The chemical problem on this face of 3-hydroxyacyl-[acyl-carrier-protein] dehydratase, from Pentapetalae, is to cover a largely greasy surface while also satisfying the backbone polar groups of its exposed strands. The candidate is a 91-residue helical minibinder. All structures and effects below come from computation, not experiment.

Target: MFVCSFRFPFLLVDRVIEYNPGVSAVAIKNVTINDNFFPGHFPERPIMPGVLMVEAMAQVGGLVMLQPEVGGNKASFFFAGIDKVRFRKPVIAGDTLVMRMTLVKLQKRFGIAKMEGKAYVGTDVVCEGEFLMAMGQES

Starting binder: SMIMRFMGFLSLPRAAVEGYPEGSENWRELKKVYDKMVKEFEKFLETGKIDFERMKRILREAAERTNPEAAFVLGFMLGKAEEMEEAAKRQ

Computed backbone of the complex, before any changes:
Amino acid sequence: MFVCSFRFPFLLVDRVIEYNPGVSAVAIKNVTINDNFFPGHFPERPIMPGVLMVEAMAQVGGLVMLQPEVGGNKASFFFAGIDKVRFRKPVIAGDTLVMRMTLVKLQKRFGIAKMEGKAYVGTDVVCEGEFLMAMGQES
Amino acid sequence: SMIMRFMGFLSLPRAAVEGYPEGSENWRELKKVYDKMVKEFEKFLETGKIDFERMKRILREAAERTNPEAAFVLGFMLGKAEEMEEAAKRQ
Repeated sequence: MFVCSFRFPFLLVDRVIEYNPGVSAVAIKNVTINDNFFPGHFPERPIMPGVLMVEAMAQVGGLVMLQPEVGGNKASFFFAGIDKVRFRKPVIAGDTLVMRMTLVKLQKRFGIAKMEGKAYVGTDVVCEGEFLMAMGQES
Repeated sequence: SMIMRFMGFLSLPRAAVEGYPEGSENWRELKKVYDKMVKEFEKFLETGKIDFERMKRILREAAERTNPEAAFVLGFMLGKAEEMEEAAKRQ
């Protein structure tokens, strides 16, 4: 069996609906049958994999940490981990996933940001966790 | 740093394993691969070098031998390993 795995996934955020740089962001992903989380397969239960939820939330977190470039100064943060993760309810095709990422602590000396993440379908929390984002240096 | 990138990489399969009932098929398949990736991280800490070809081979072979749900997670991990390899080339 061939697994088409090389480019999973690029962008998982459909729309940003609230954006407070350096503070928080809220974004959505419409989970559709066309997302085809199981290529070449017709699953009886098209459940969104938890790792995709974490990746989508991390992308939202990256938006919170996005810094404007000023005179060659730039900071880019990357996903460095998740702790206390809970997947509380399955997310299925037809759901709208709402993701809130909030900066909790920024340790500027070490280039480390701790964020709280929660994802919702309707009023239900479906995923939550503590995200660690780290500053990358490129020259 | 590559240490931070590798730690982030490891946190994803760790989270995925915890999302399945202990002892379930998906738990067992993902746990085996997670443990192998932890050993690769330990080698990295000891030697300063990451064997990306070995990591990718482990992930690819595991994905090819398992059920479609676990295979998707392992393919996702393979993509993350490729991203980490690209980051290493830029440093």

The binder uses helices 1 and 4. Helix 1 follows the target strand from Phe78 to Ile82, while helix 4 meets the target helix bearing Val51, Leu52 and Glu55. Each mutant is built on the incumbent, the best design so far, which stays unless I say otherwise. Target residues are always identified as such; the rest are the binder's.

Start with Glu64→Lys + Phe76→Leu + Leu78→Ala. Only Phe76 has steady contacts, with target Phe8, Val51 and Glu55. The predicted effect on affinity is detrimental. No reliable binding mode emerges, perhaps because leucine covers less surface than the ring.

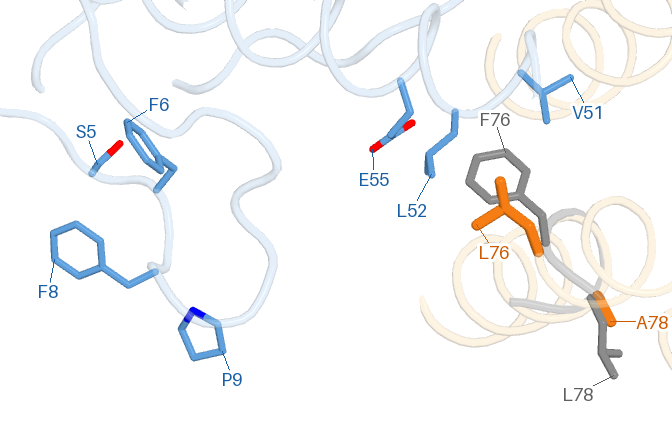
Phe76→Leu and Leu78→Ala with target Phe8, Val51, Leu52 and Glu55, showing old side chains in gray, new in orange and target residues in blue. Each close-up shows one of several predicted models, with close polar atoms joined by dashes; some don't hold up in repeat predictions, and the text doesn't count them.

Arg5→Tyr + Gly19→Thr + Phe76→Arg alters that same ring, plus Arg5, which rests on target Phe78, and Gly19, which grazes target Phe87. Compared with the incumbent, it is predicted to reduce affinity. The placement becomes uncertain; a charge against target Val51 and Leu52 could be costly.

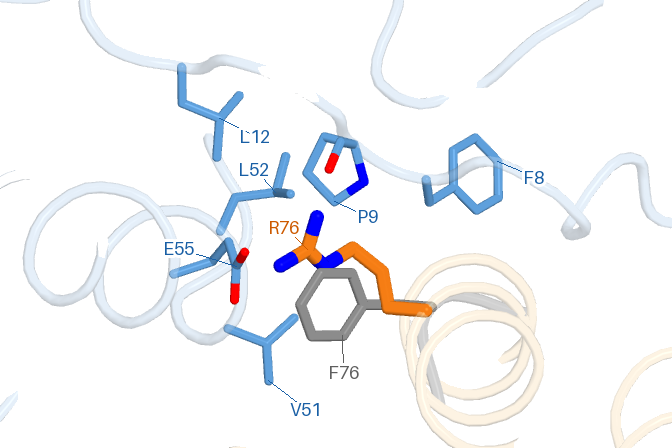
Phe76→Arg overlaid on the earlier pose, with target Phe8, Val51, Leu52 and Glu55.

In Gly8→Val + Ala15→Val + Gly75→Ser, Gly8 has a backbone hydrogen bond to target Ala80. Ala15 lightly touches target Ile82, Val85 and Phe87, and Gly75 target Phe8. Judged against the incumbent, the set confers diminished predicted binding, with no dependable pose. Backbones this close probably leave no room for valine at 8.

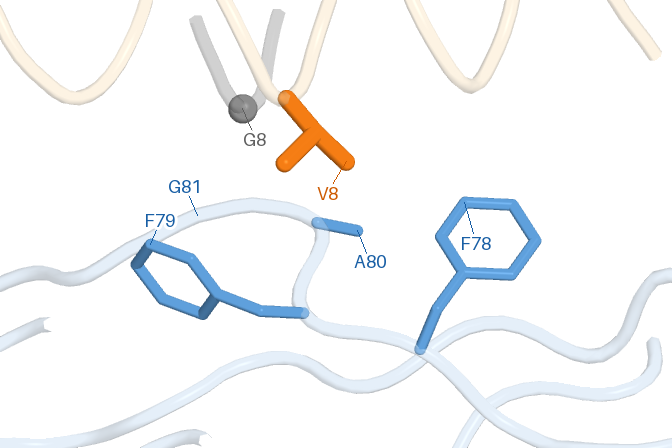
Gly8→Val beside target Phe78 through Gly81.

Arg5→Tyr + Glu18→Asp + Gly79→Arg changes the partner of target Phe78, a slight contact with target Val85, and a glycine without steady contacts. The complex is expected to bind less tightly than the incumbent. Its geometry is unresolved, so the cause is unclear.

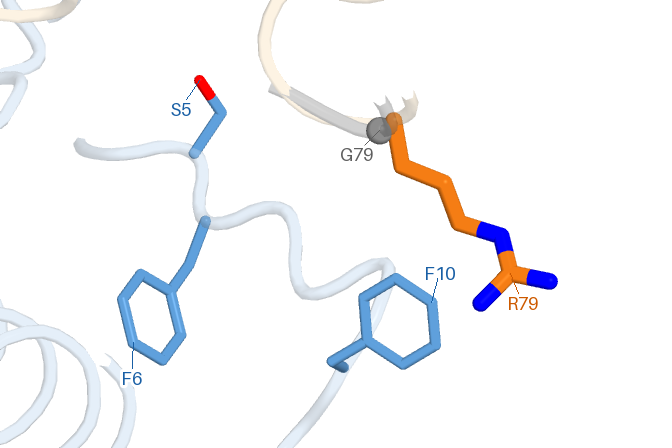
Gly79→Arg with target Ser5, Phe6 and Phe10.

Here Met4→Asn + Phe72→Met + Leu78→Ile is examined. Met4 lies against target Phe78, Ile112 and Ala134, and Phe72 against target Phe8, Phe37, Pro49 and Leu52; Leu78 has no regular partner. Predicted binding is diminished, and the binder finds no clear seat. Weakening two hydrophobic contacts together is a plausible cause.

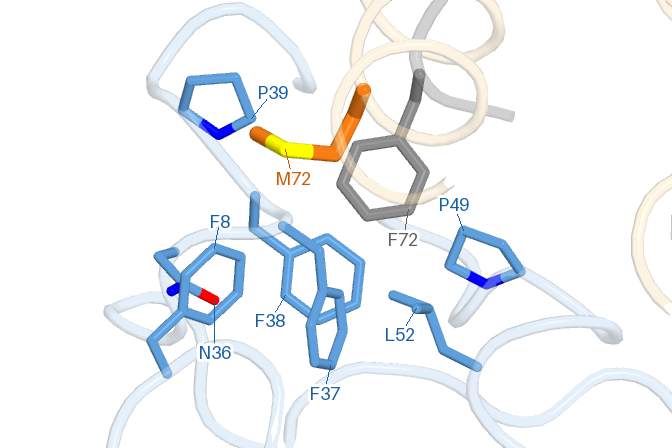
Phe72→Met among target Phe8, Phe37, Pro49 and Leu52.

Glu18→Lys + Gly19→Ser + Gly75→Arg concerns three marginal contacts, with target Val85, Phe87 and Phe8 respectively. Predicted binding improves greatly, and this becomes the incumbent. Ser19 now packs against target Phe87, Lys18 brushes target Val85 and Phe87, and Arg75 just reaches target Phe6. The added packing may help, as may replacing two flexible glycines in helices, but the contributions cannot be separated.

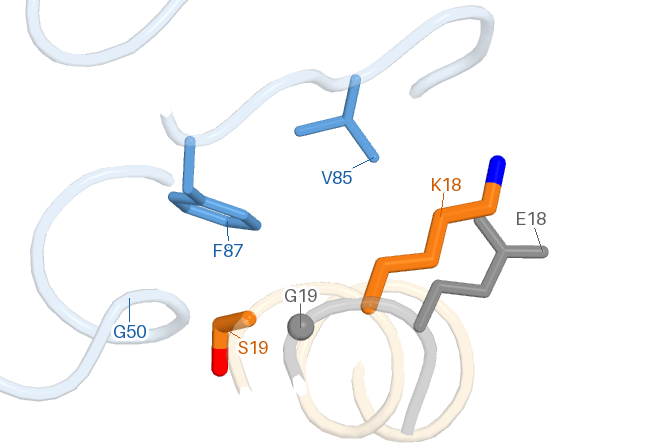
Glu18→Lys and Gly19→Ser with target Gly50, Val85 and Phe87.

Next is Gly8→Asp + Pro68→Lys + Arg90→Gln. Gly8 now skims target Phe79 through Gly81, Pro68 target Pro39, and Arg90 target Glu138 and Ser139. The predicted effect on affinity is strongly detrimental. No trustworthy complex results; aspartate would probably crowd the strand and bury a charge.

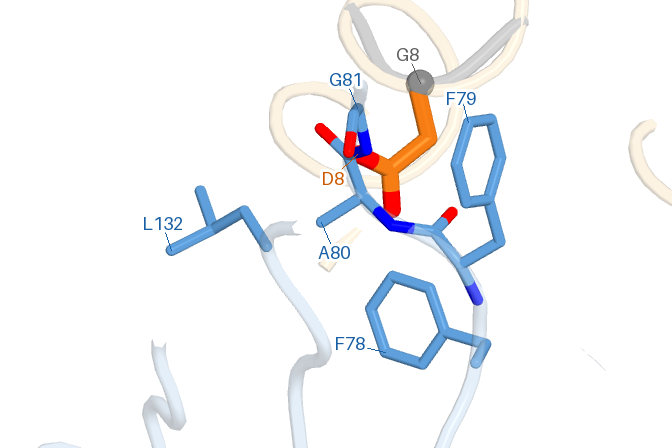
Gly8→Asp overlaid on the earlier pose, with target Phe78 through Gly81.

Ser1→Pro + Met7→Lys + Glu82→Leu involves faint contacts with target Phe78, Ala80 and Phe6, in that order. It is predicted to roughly preserve affinity and is not adopted. Lys7 still grazes target Ala80, the other two disengage, and Met4 loses its packing on target Phe78. These peripheral positions appear tolerant.

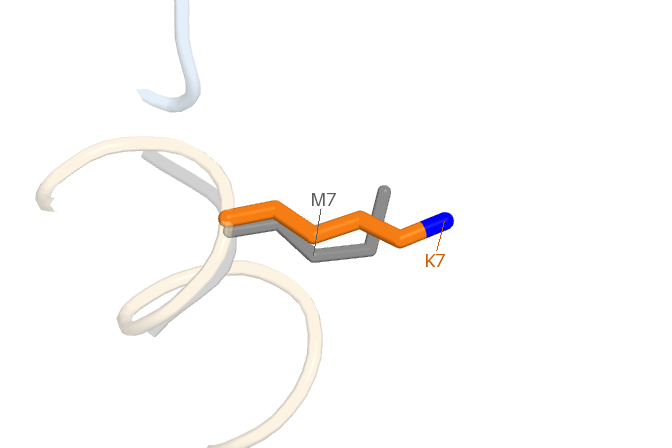
Met7→Lys, with no target residue near enough to draw.

In Ser11→Thr + Phe76→Val + Glu82→Trp, Ser11 sits on target Gly81 and hydrogen bonds to the backbone of target Ile82. Phe76 covers target Val51, Leu52 and Glu55, and Glu82 brushes target Phe6. The set confers greatly diminished predicted binding, without a settled pose. Valine likely underfills the ring's space, and threonine's methyl may crowd the strand.

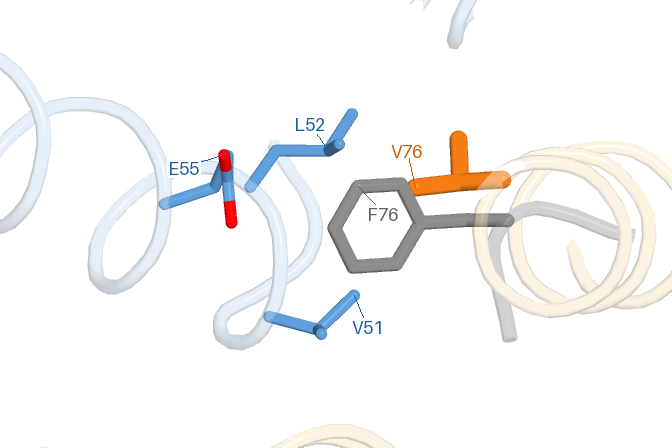
Phe76→Val facing target Val51, Leu52 and Glu55.

Gly8→Ser + Lys18→Tyr + Ser19→Thr changes the glycine beside target Ala80 and two residues next to target Phe87. This complex is modelled as binding far less tightly, and its arrangement is uncertain. Even serine may be too large at 8, though Thr19 has also appeared in a weaker mutant.

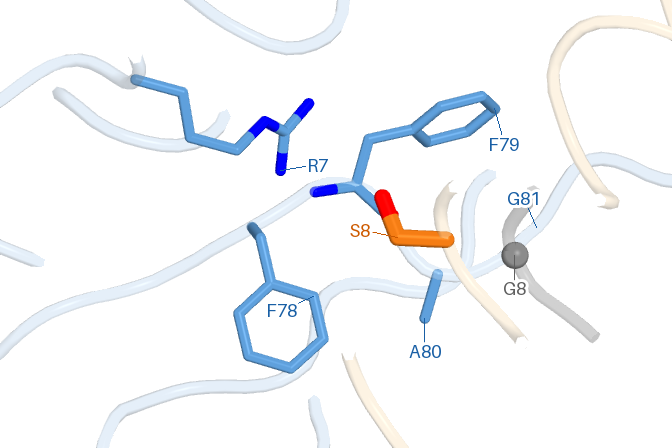
Gly8→Ser beside target Phe78 through Gly81.

Consider Ser1→Met + Arg5→Ser + Phe72→Met. Ser1 grazes target Phe78, Arg5 leans on it, and Phe72 contacts target Pro49 and Leu52. Predicted binding is sharply diminished. Positions 1, 4 and 5 all let go of target Phe78 to some degree, and Met72 packs on target Phe37 instead of the ring's partners. Both helices seem to lose grip.

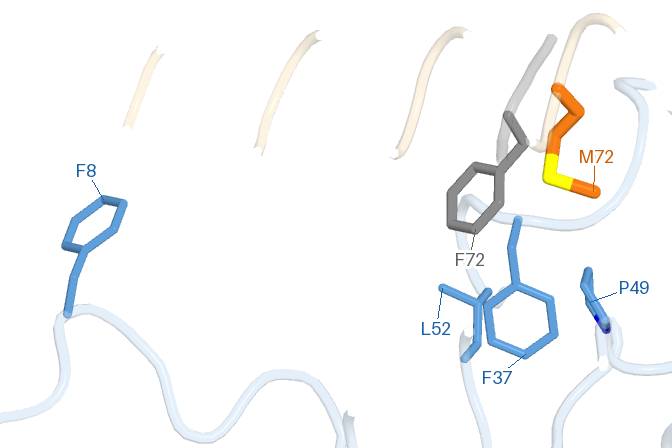
Phe72→Met with target Phe8, Phe37, Pro49 and Leu52.

Arg5→His + Glu69→Asp + Phe72→Ala revisits those contacts at 5 and 72, along with Glu69, which has no steady partner. Binding probably deteriorates severely in the model, which cannot place the binder reliably. Alanine would leave most of the ring's space empty.

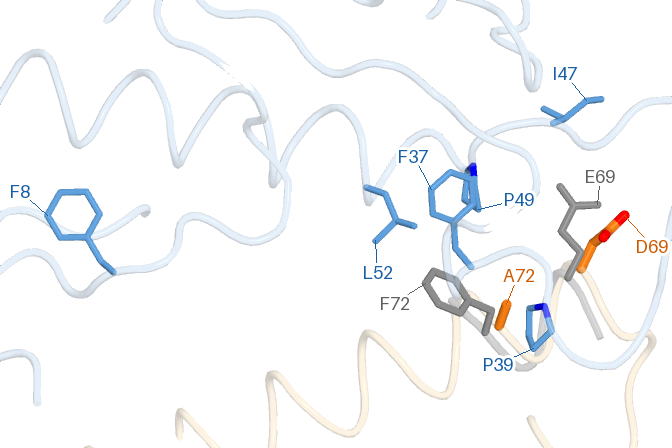
Phe72→Ala and Glu69→Asp with target Phe37, Pro39, Pro49 and Leu52.

In Leu12→Met + Ala16→Val + Val73→Leu, Leu12 contacts target Phe79, Ala16 brushes target Val51, and Val73 meets target Pro49 and Val51. The expected effect on affinity is strongly detrimental. Yet contacts multiply: Met12 adds target Val51 and Val54, Val16 packs on target Val51 and Phe87, and Ala15 and Phe72 gain partners, although Leu73 loses target Pro49. The pose shifts, suggesting that the extra bulk displaces the binder.

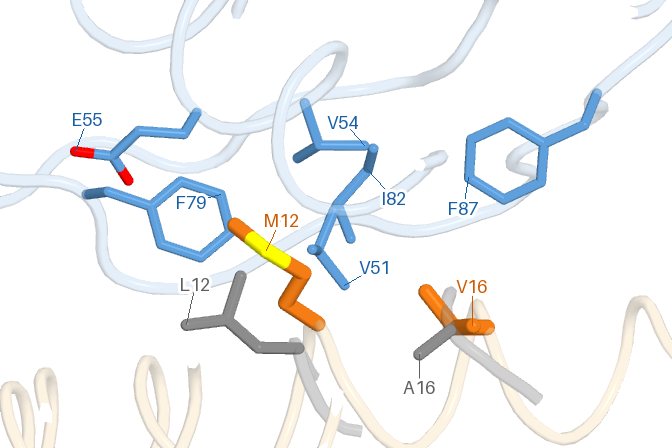
Leu12→Met and Ala16→Val with target Val51, Val54, Phe79 and Phe87.

Arg5→Ala + Phe76→Ser + Arg90→Tyr replaces the partner of target Phe78, the ring over target Val51 and Leu52, and a light contact with the target's C-terminus. It is predicted to reduce affinity greatly. No convincing pose remains, plausibly because two packing side chains are cut short.

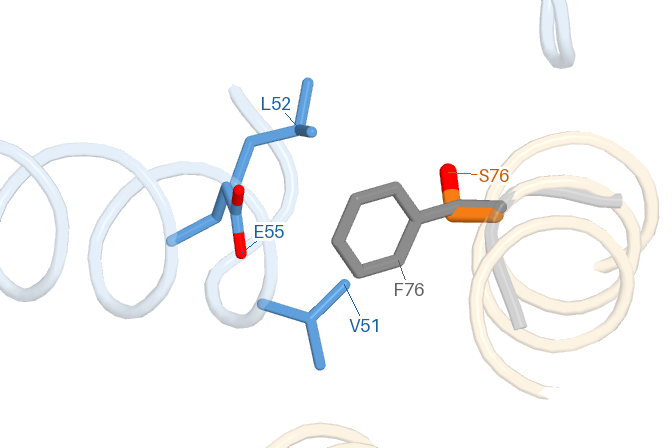
Phe76→Ser overlaid on the earlier pose, with target Val51, Leu52 and Glu55.

In Met7→Lys + Met77→Phe + Ala88→Asp, Met7 grazes target Ala80 and the others have no steady contact. The set confers improved predicted binding and becomes the incumbent. Phe77 reaches target Val51, Lys7 keeps its light touch, Asp88 stays clear, and Phe72 loses target Pro49. The new ring is the likeliest contributor, since Lys7 also appeared in a neutral mutant, but it is not tested alone.

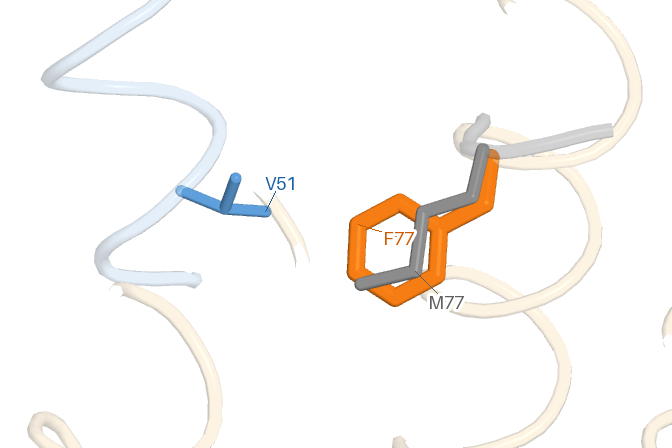
Met77→Phe with target Val51.

Ser19→Gly + Phe77→Met + Asp88→Ala restores three starting residues. Ser19 packs on target Phe87 and Phe77 on target Val51, while Asp88 is uninvolved. The complex is predicted to bind less tightly. Both contacts fade, as do those of Leu12 with target Val51 and Val73 with target Pro49, and Lys18 loses a hydrogen bond to the target Val85 backbone. Regaining the Gly8 hydrogen bond and Phe72's contact with target Pro49 apparently does not compensate.

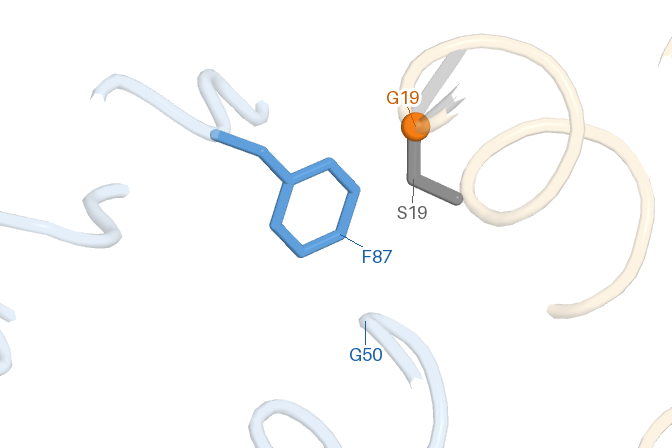
Ser19→Gly with target Gly50 and Phe87.

Take Leu12→Glu + Phe72→Met + Val73→Arg. Leu12 touches target Val51 and Phe79, Phe72 target Asn36, Phe37 and Leu52, and Val73 target Pro49 and Val51. Modelled binding is greatly diminished, with no well-defined complex. Putting two charges into this greasy core probably costs too much desolvation.

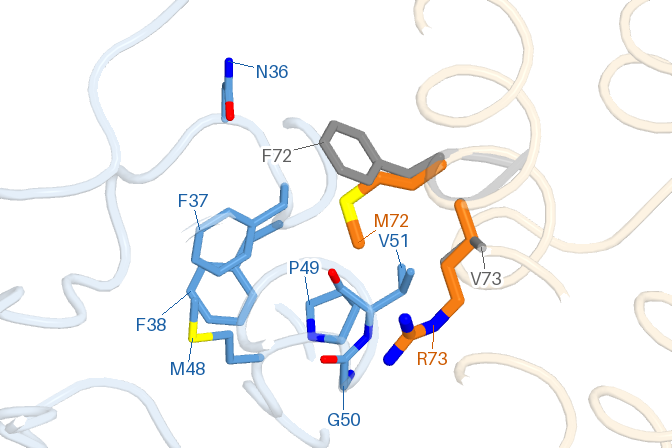
Phe72→Met and Val73→Arg overlaid on the earlier pose, with target Asn36, Phe37, Pro49 and Val51.

Arg5→Leu + Phe72→Leu + Phe76→Val puts aliphatic groups in place of the partner of target Phe78 and both rings on target Leu52. Predicted binding deteriorates sharply. Leu5 only grazes target Ala80 and Ala134, Leu72 keeps target Phe37 and Leu52, and Val76 scarcely reaches the old partners. Met4 and Leu12 lose contacts too, and Ser11's packing moves from target Gly81 to Ile82. Hydrophobicity without the same reach seems insufficient.

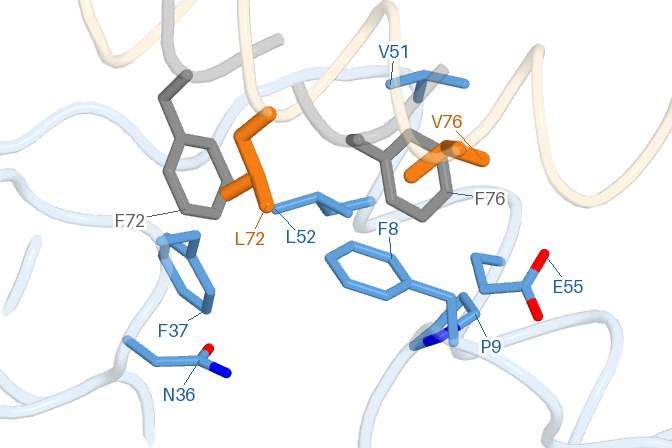
Phe72→Leu and Phe76→Val with target Phe37, Val51, Leu52 and Glu55.

In Met4→Ile + Pro13→Phe + Ala81→Val, only Met4 has steady contacts, with target Phe78, Ile112 and Ala134. The predicted effect on affinity is beneficial, and the mutant becomes the incumbent. Ile4 keeps only target Phe78, and the other two remain off the interface. Leu12 gains target Val54, while Arg14 loses its salt bridge to target Asp83 and Val73 loses target Pro49. The contacts do not explain the gain; removing a proline may steady helix 1.

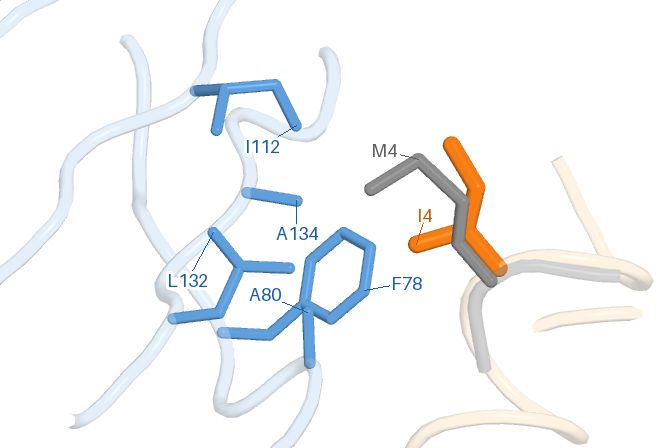
Met4→Ile with target Phe78, Ile112 and Ala134.

That mutant is the best overall, with a confidently modelled interface and far better predicted binding than the start. It carries Met4→Ile + Met7→Lys + Pro13→Phe + Glu18→Lys + Gly19→Ser + Gly75→Arg + Met77→Phe + Ala81→Val + Ala88→Asp.

Final binder: SMIIRFKGFLSLFRAAVKSYPEGSENWRELKKVYDKMVKEFEKFLETGKIDFERMKRILREAAERTNPEAAFVLRFFLGKVEEMEEADKRQ

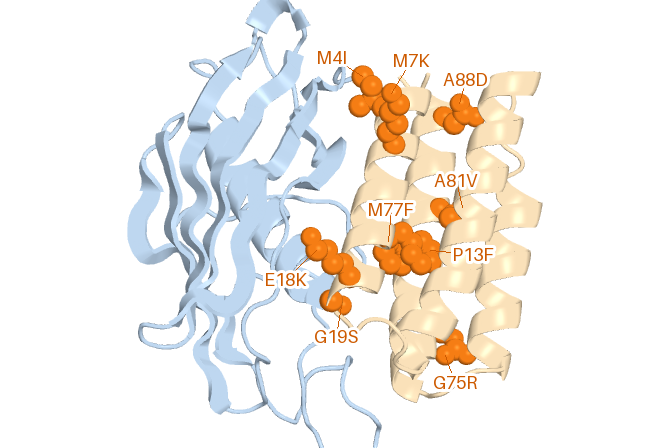
The final complex, with the target pale blue, the binder pale orange and side chains that differ from the start as orange spheres.

Bearing in mind that every mutation was tested alongside others, the predictions favor a closely fitted hydrophobic core around target Val51: Leu12, Ala16, Val73, Phe76 and Phe77, with Phe72 against target Phe37 and Leu52. Lys80 borders it, keeping a salt bridge to target Glu55.

Along helix 1, they favor Ile4 and the long side chain of Arg5 on target Phe78, glycine at 8, and the small hydroxyl of Ser11 for the target Ile82 backbone. Further along, Lys18 hydrogen bonds to the target Val85 backbone and Ser19 rests on target Phe87. They disfavor any side chain tried at 8, replacing the rings at 72 or 76, charges in the core, and enlarging 12, 16 and 73 together, even when that creates more contacts.